# Sequence swaps in a nanobody against a Rhodococcus BetI-type repressor protein

The target was a BetI-type transcriptional repressor C-terminal domain-containing protein from an unclassified Rhodococcus.

Target sequence: MTGTAAQEAVPVNARLDLLFKIWRTEDGSERSPESVASDVSVALGRQVAAREISALREGTRTATRDMLEAIATVFPSSSSYLLDDSAAPSIHSQLSLIEEVLHGGITGMRLRTGDERMRIEHLTDLLGDLRRAREAGP

Starting nanobody, numbered sequentially along the chain: ELQLVESGGGLVQAGGSLTVSCAASGFTENIIVMGWSRQAPGKERELVAYITINGGTKYEDTVKGRFTISRDNAKNTLYLQMNSLKPEDTAMYYCARLEFFDGLKTYWGQGTQVTVSG

Predicted structure:
Amino acid sequence: MTGTAAQEAVPVNARLDLLFKIWRTEDGSERSPESVASDVSVALGRQVAAREISALREGTRTATRDMLEAIATVFPSSSSYLLDDSAAPSIHSQLSLIEEVLHGGITGMRLRTGDERMRIEHLTDLLGDLRRAREAGP
Amino acid sequence: ELQLVESGGGLVQAGGSLTVSCAASGFTENIIVMGWSRQAPGKERELVAYITINGGTKYEDTVKGRFTISRDNAKNTLYLQMNSLKPEDTAMYYCARLEFFDGLKTYWGQGTQVTVSG
Repeated sequence: MTGTAAQEAVPVNARLDLLFKIWRTEDGSERSPESVASDVSVALGRQVAAREISALREGTRTATRDMLEAIATVFPSSSSYLLDDSAAPSIHSQLSLIEEVLHGGITGMRLRTGDERMRIEHLTDLLGDLRRAREAGP
Repeated sequence: ELQLVESGGGLVQAGGSLTVSCAASGFTENIIVMGWSRQAPGKERELVAYITINGGTKYEDTVKGRFTISRDNAKNTLYLQMNSLKPEDTAMYYCARLEFFDGLKTYWGQGTQVTVSG
């Protein structure tokens, strides 16, 4: 386990985009920017427009820290992900794997074609063994 | 904090039905996936079924059409309804939960034994 693979930085807009993709409404659609802006407005105590949320997600506007703190109250357990730049790459990798499971299941994932050493062992250890990966256990 | 407790296992005749349950004690808001795995004597643990936060379900091929995973959000309980049971379904059945809280966290129950006699 050699020491340091450099973690690629994950810009805030990419972190926010992934949160929308994971934390969906009960019908499986993403939360609307209007819905998120409404909750963020309550958290901040001022009006936040839906287009401001969209711009933050797209990376055309930079988020202030108080904005990120408010957004973190809207998406479960996202505070470190949004606010701690050094923690974000590891969390982003884990959430990206989860998003792939949510959309297509493990058999539909492209992790193996893009990274032949990539393993789905973490998810299979959590839910039993989709790949009979007991040797990779948690 | 969080504990998962399985129940409903037992002895059943081949062709019979059984429902196992997994109740969570404690509060959680960050569940991503819940599921069932099983381990037969001398064999590796294998995934049986899972259900995602979005309601998607997936089943291991040998149980498709016979087993149904479901949840009751009001009771914070996960179910696995097993029909047309076969002796090869004999195993310890484990409930599992994948949560996200500042990283991935895994919770497992202690298991409930299902024995199918032929």

All structures and effects on binding described here were computed, not measured.

## G35F

The first swap placed phenylalanine at G35 in CDR1, whose contacts were unknown because the starting nanobody could not be placed reliably on the target. Predicted binding was essentially unchanged. The mutant also lacked a dependable pose, and the starting design remained the running best.

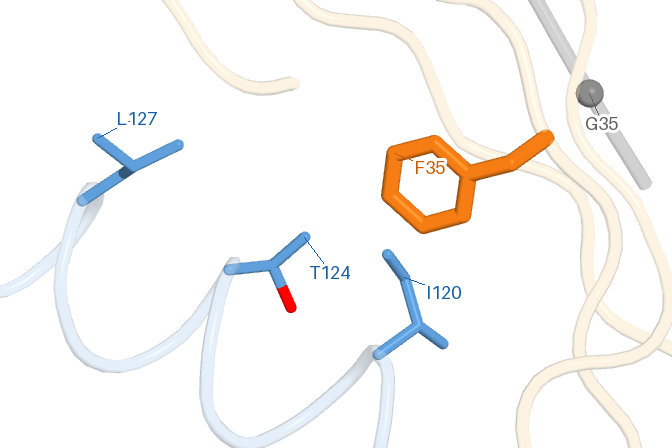
G35F is shown with target I120, T124 and L127, with the old residue in gray, the new one in orange and target residues in blue. Here and below, any dashes link polar atoms that lie close in one sampled model; the description keeps to bonds found in a majority of the models.

## Y50I

Y50 in CDR2, likewise without assignable contacts, became isoleucine. This mutant ranked about level with the start and was not kept. Its placement was still too uncertain to interpret.

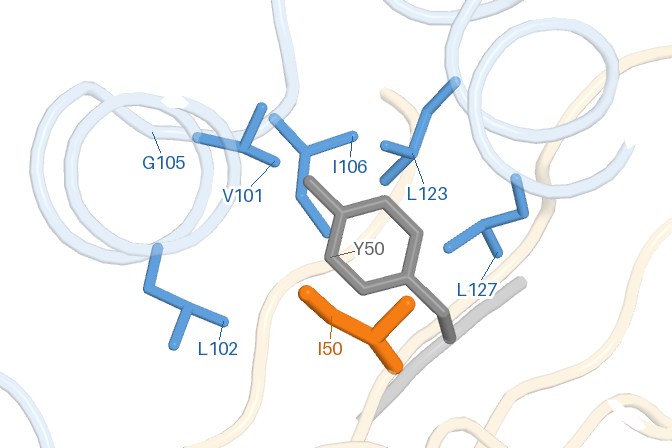
Y50I is shown with target V101, L102, I106 and L123.

## N54Y

Tyrosine replaced N54, another CDR2 residue with no defined partner. Predicted binding was greatly improved, making this mutant the running best. A defined pose emerged in which Y54 hydrogen-bonded to the backbone of target I22 and R24 and lay against target R24 and H103. Tyrosine probably anchored the loop by combining a broad ring with a hydroxyl that reached farther than the asparagine amide.

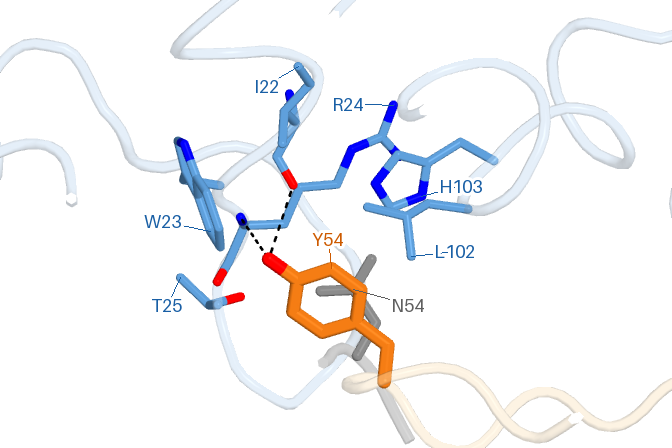
N54Y is shown with target I22, W23, R24 and H103.

## I32L

In CDR1, I32 rested against target W23, I98 and L102 and was changed to leucine. The mutant came out ahead in the prediction, and the swap was carried forward. L32 kept target W23 and I98 but left L102, while binder Y54 lost target H103. In CDR3, F100 gained target W23 and S78, and D102 formed a main-chain hydrogen bond with target S77. Moving the side-chain branch may have let CDR3 settle more closely.

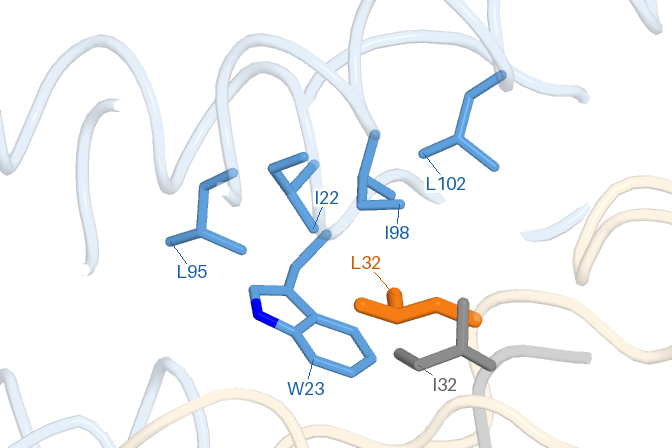
I32L is shown with target W23, I98 and L102.

## L104F

L104 in CDR3, which contacted target Q94 and I98, became phenylalanine. The swap was computed to be strongly unfavorable and was dropped. F104 retained both partners, added target L95 and made a backbone hydrogen bond to Q94, but binder F100 lost target S78. Despite its added contacts, the ring may have been too bulky for the loop to sit well against this helix.

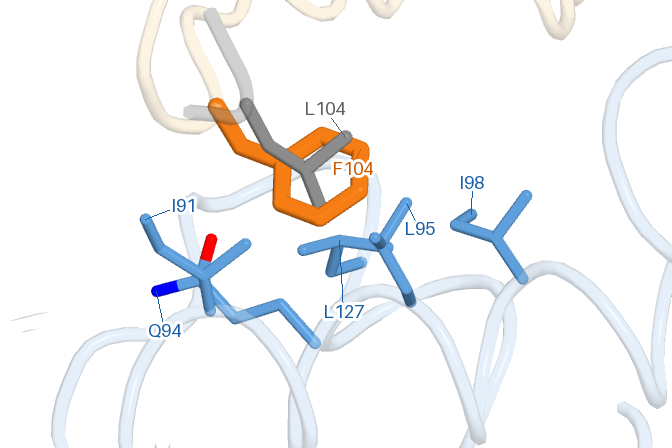
L104F is shown with target Q94, L95 and I98.

## G103S

Serine replaced G103, a CDR3 residue that only grazed target I91. Predicted binding was sharply reduced, so glycine stayed. S103 brushed target Q94, while binder F100 lost target S78 and binder D102 lost its packing and hydrogen bond with target S79. Glycine probably allowed a loop conformation that positioned these neighbors.

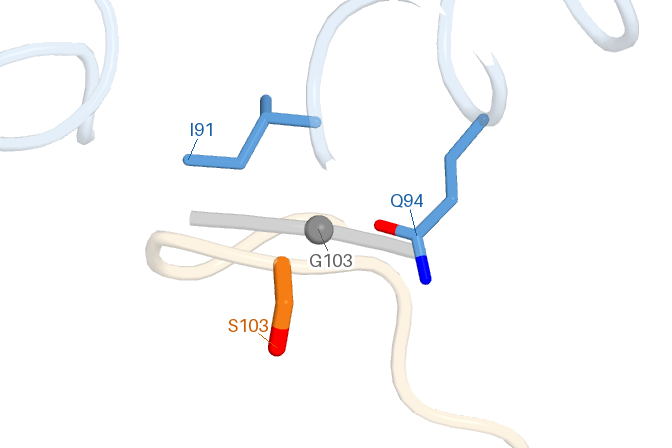
G103S is shown with target I91 and Q94.

## K58N and G103S

This mutant paired K58N in CDR2 with G103S, replacing residues that lightly touched target L111 and I91, respectively. It ranked worse than the running best and was set aside. N58 skimmed target G105 and E116, and S103 skimmed target Q94. Binder N30, F100 and D102 lost packing against target P76, S78 and S79, respectively. The penalty was smaller than for G103S alone, suggesting partial compensation by K58N.

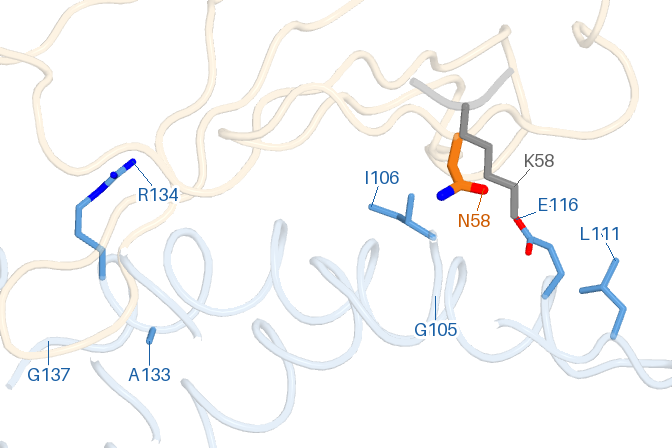
K58N is shown with target G105, L111 and E116.

## T52Q

T52 in CDR2 sat against target L102 and was exchanged for glutamine. The predicted effect was strongly negative, and threonine was retained. Q52 still contacted L102 and hydrogen-bonded to its backbone, and binder V33 also reached it. However, binder L32 lost target I98, Y50 lost target V101, and Y54 lost its hydrogen bond to target I22. The longer side chain likely displaced its neighbors.

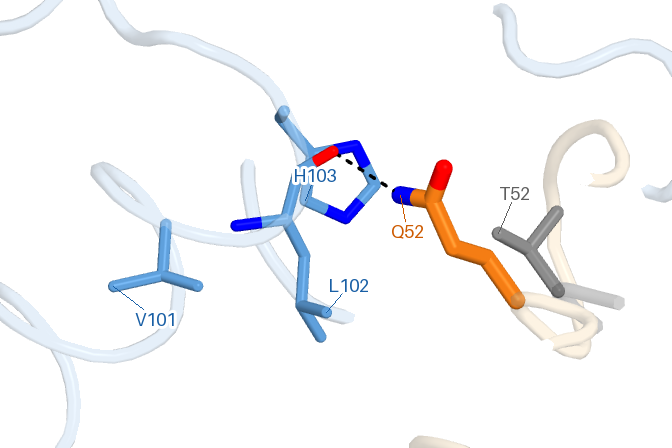
T52Q is shown with target V101, L102 and H103.

## K58N and L104F

Here K58, at the fringe of target L111, became asparagine, and L104, against target Q94 and I98, became phenylalanine. The pair came out far behind in the prediction and was not adopted. N58 met target E116, which also formed a salt bridge with framework K64, and F104 again added target L95. These gains did not explain the result, although the single L104F mutant pointed to phenylalanine as the cause.

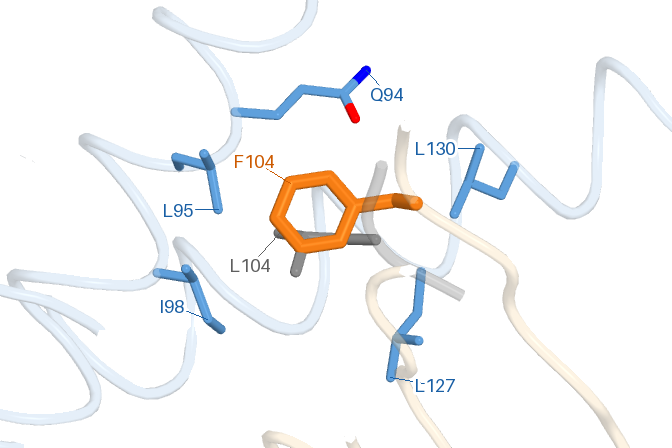
L104F is shown with target Q94, L95, I98 and L127.

## N30M

Methionine replaced N30 in CDR1, which lay against target W23 and P76 and hydrogen-bonded to target S77. The mutant ranked far worse and was discarded. M30 touched the same residues without the hydrogen bond, and the pose moved. Binder D102 lost hydrogen bonds to the backbone of target S77 and S80, along with packing against S79. A short polar side chain here apparently helped align the binder with this serine-rich stretch.

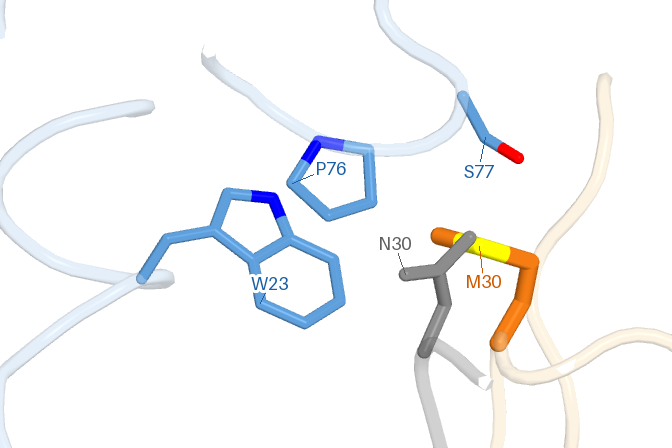
N30M is shown with target W23, P76 and S77.

## L104V

Binder L104, in contact with target Q94 and I98, was shortened to valine. The predicted effect was about neutral, leaving the running best as it was. V104 kept both partners and made a backbone hydrogen bond to Q94. The site thus seemed to tolerate a smaller aliphatic group more readily than an aromatic ring.

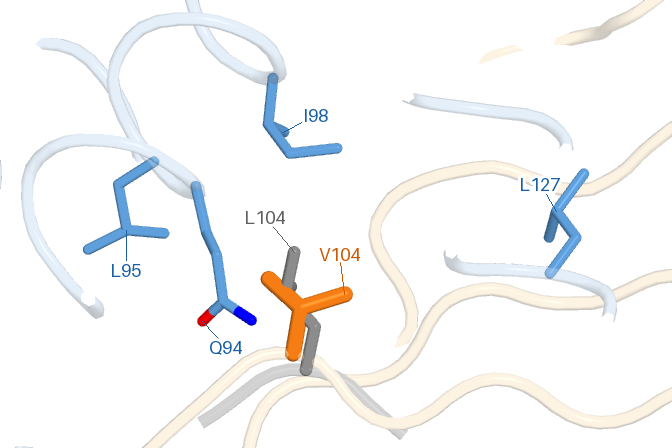
L104V is shown with target Q94, L95 and I98.

## R97G and F100L

Both swaps fell in CDR3, where R97 had no persistent target contact and F100 nestled among target W23, S77, S78, I91 and L95. Predicted binding was reduced, and neither was kept. L100 packed only against W23 and L95, with a backbone hydrogen bond to S77. Binder D102 lost packing against target S79, although K58 gained target I120 and L104 gained target L95. Leucine may have underfilled the site, or glycine may have loosened the loop; their effects could not be separated.

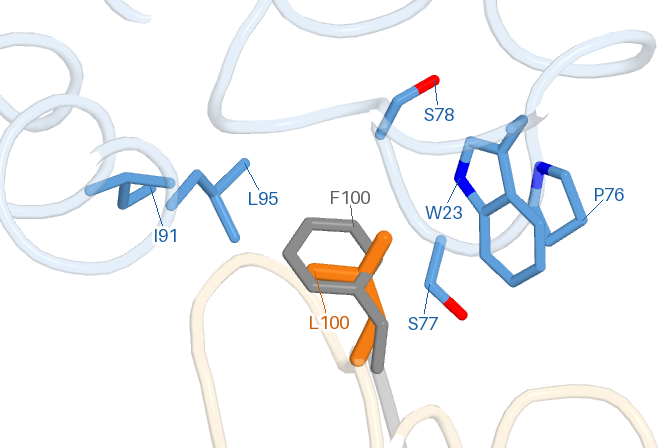
F100L is shown with target W23, S77, S78, I91 and L95.

## K58N and L98I

K58N, at the residue grazing target L111, was combined with L98I in CDR3, where leucine contacted target I98 and L127. The combination was computed to be favorable and became the running best. Binder I98 kept the same partners, while N58 lay against target E116 and I120. Binder Y50 also reached I120, and framework D61 and K64 formed salt bridges with target R117 and E116, respectively. Closer engagement of this helix plausibly accounted for the gain, but neither swap was tested alone.

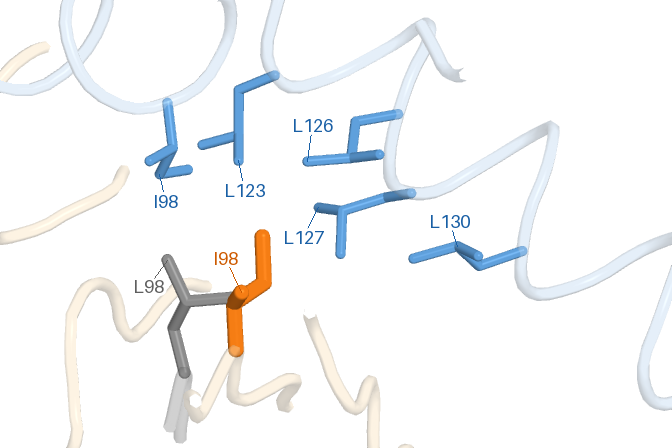
Binder L98I is shown with target I98, L123 and L127.

## V33I

V33 in CDR1, which touched target I98 and L123, was enlarged to isoleucine. Predicted binding stayed about the same, and valine was retained. I33 traded target I98 for V101. Binder N58 lost target E116, and D102 lost packing against target S78 and a hydrogen bond to target Y81. The extra carbon seemed to fit without net benefit.

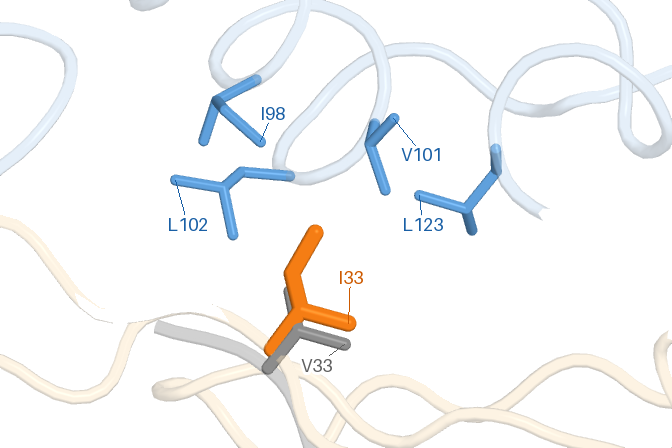
V33I is shown with target I98, V101 and L123.

## L104F on the K58N and L98I background

Phenylalanine again replaced binder L104, which now contacted target Q94 and L126 and made a backbone hydrogen bond to Q94. The mutant ranked far worse and was rejected. F104 kept these interactions and added target I98, but the nanobody shifted. Binder T106 and W108 gained hydrogen bonds to the backbone of target L126 and L127, whereas L47 and Y50 lost target I120 and Y54 lost target I106. Accommodating the ring probably pulled other parts of the interface away.

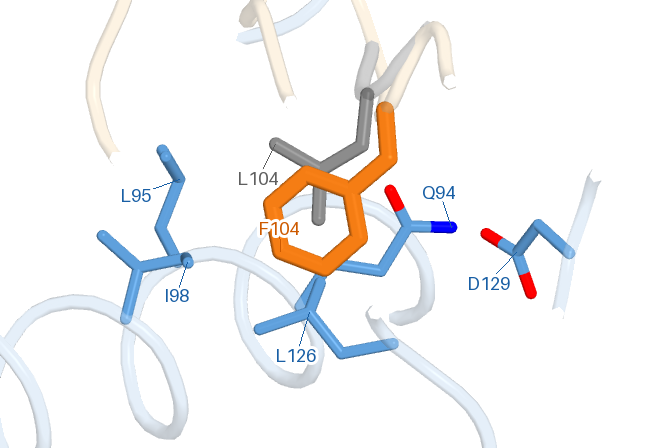
L104F is shown with target Q94, I98 and L126.

## The final design and what the predictions favored

The best design carried I32L, N54Y, K58N and L98I. It ranked far better than the start and had a confidently predicted interface.

Final sequence: ELQLVESGGGLVQAGGSLTVSCAASGFTENILVMGWSRQAPGKERELVAYITIYGGTNYEDTVKGRFTISRDNAKNTLYLQMNSLKPEDTAMYYCARIEFFDGLKTYWGQGTQVTVSG

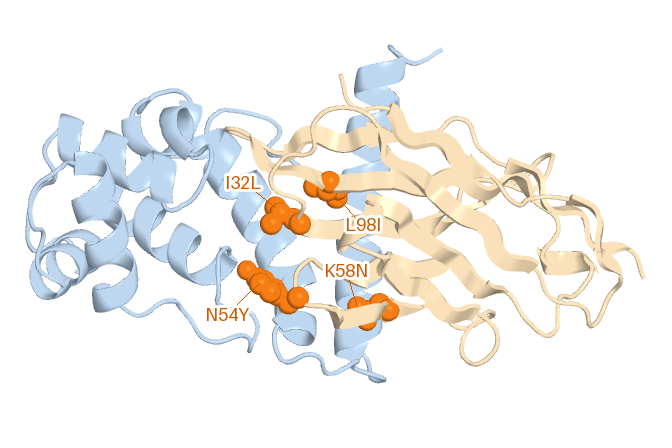
The final complex is shown with the target in pale blue, the binder in pale orange and side chains that differ from the start as orange spheres.

The predictions favored a binder that covered target W23 and the hydrophobic helix faces, with polar contacts around them. The clearest preference was for tyrosine at binder position 54, reaching the backbone of target I22 and R24. Binder L32, V33, Y50, I98, F100 and L104 supplied much of the nonpolar packing, with isoleucine tolerated at 33 and valine at 104.

The target stretch from S77 to Y81 was best matched by short hydrogen-bonding residues, binder N30 and D102, supported by glycine at 103. Near target E116 and R117, the favored arrangement was binder N58, adopted together with I98, alongside the complementary charges of D61 and K64.

The predictions argued against phenylalanine at binder position 104, longer side chains such as methionine at 30 or glutamine at 52, serine at 103, and the R97G and F100L pair. Added contacts at a swapped residue often failed to help when packing and hydrogen bonds elsewhere were lost.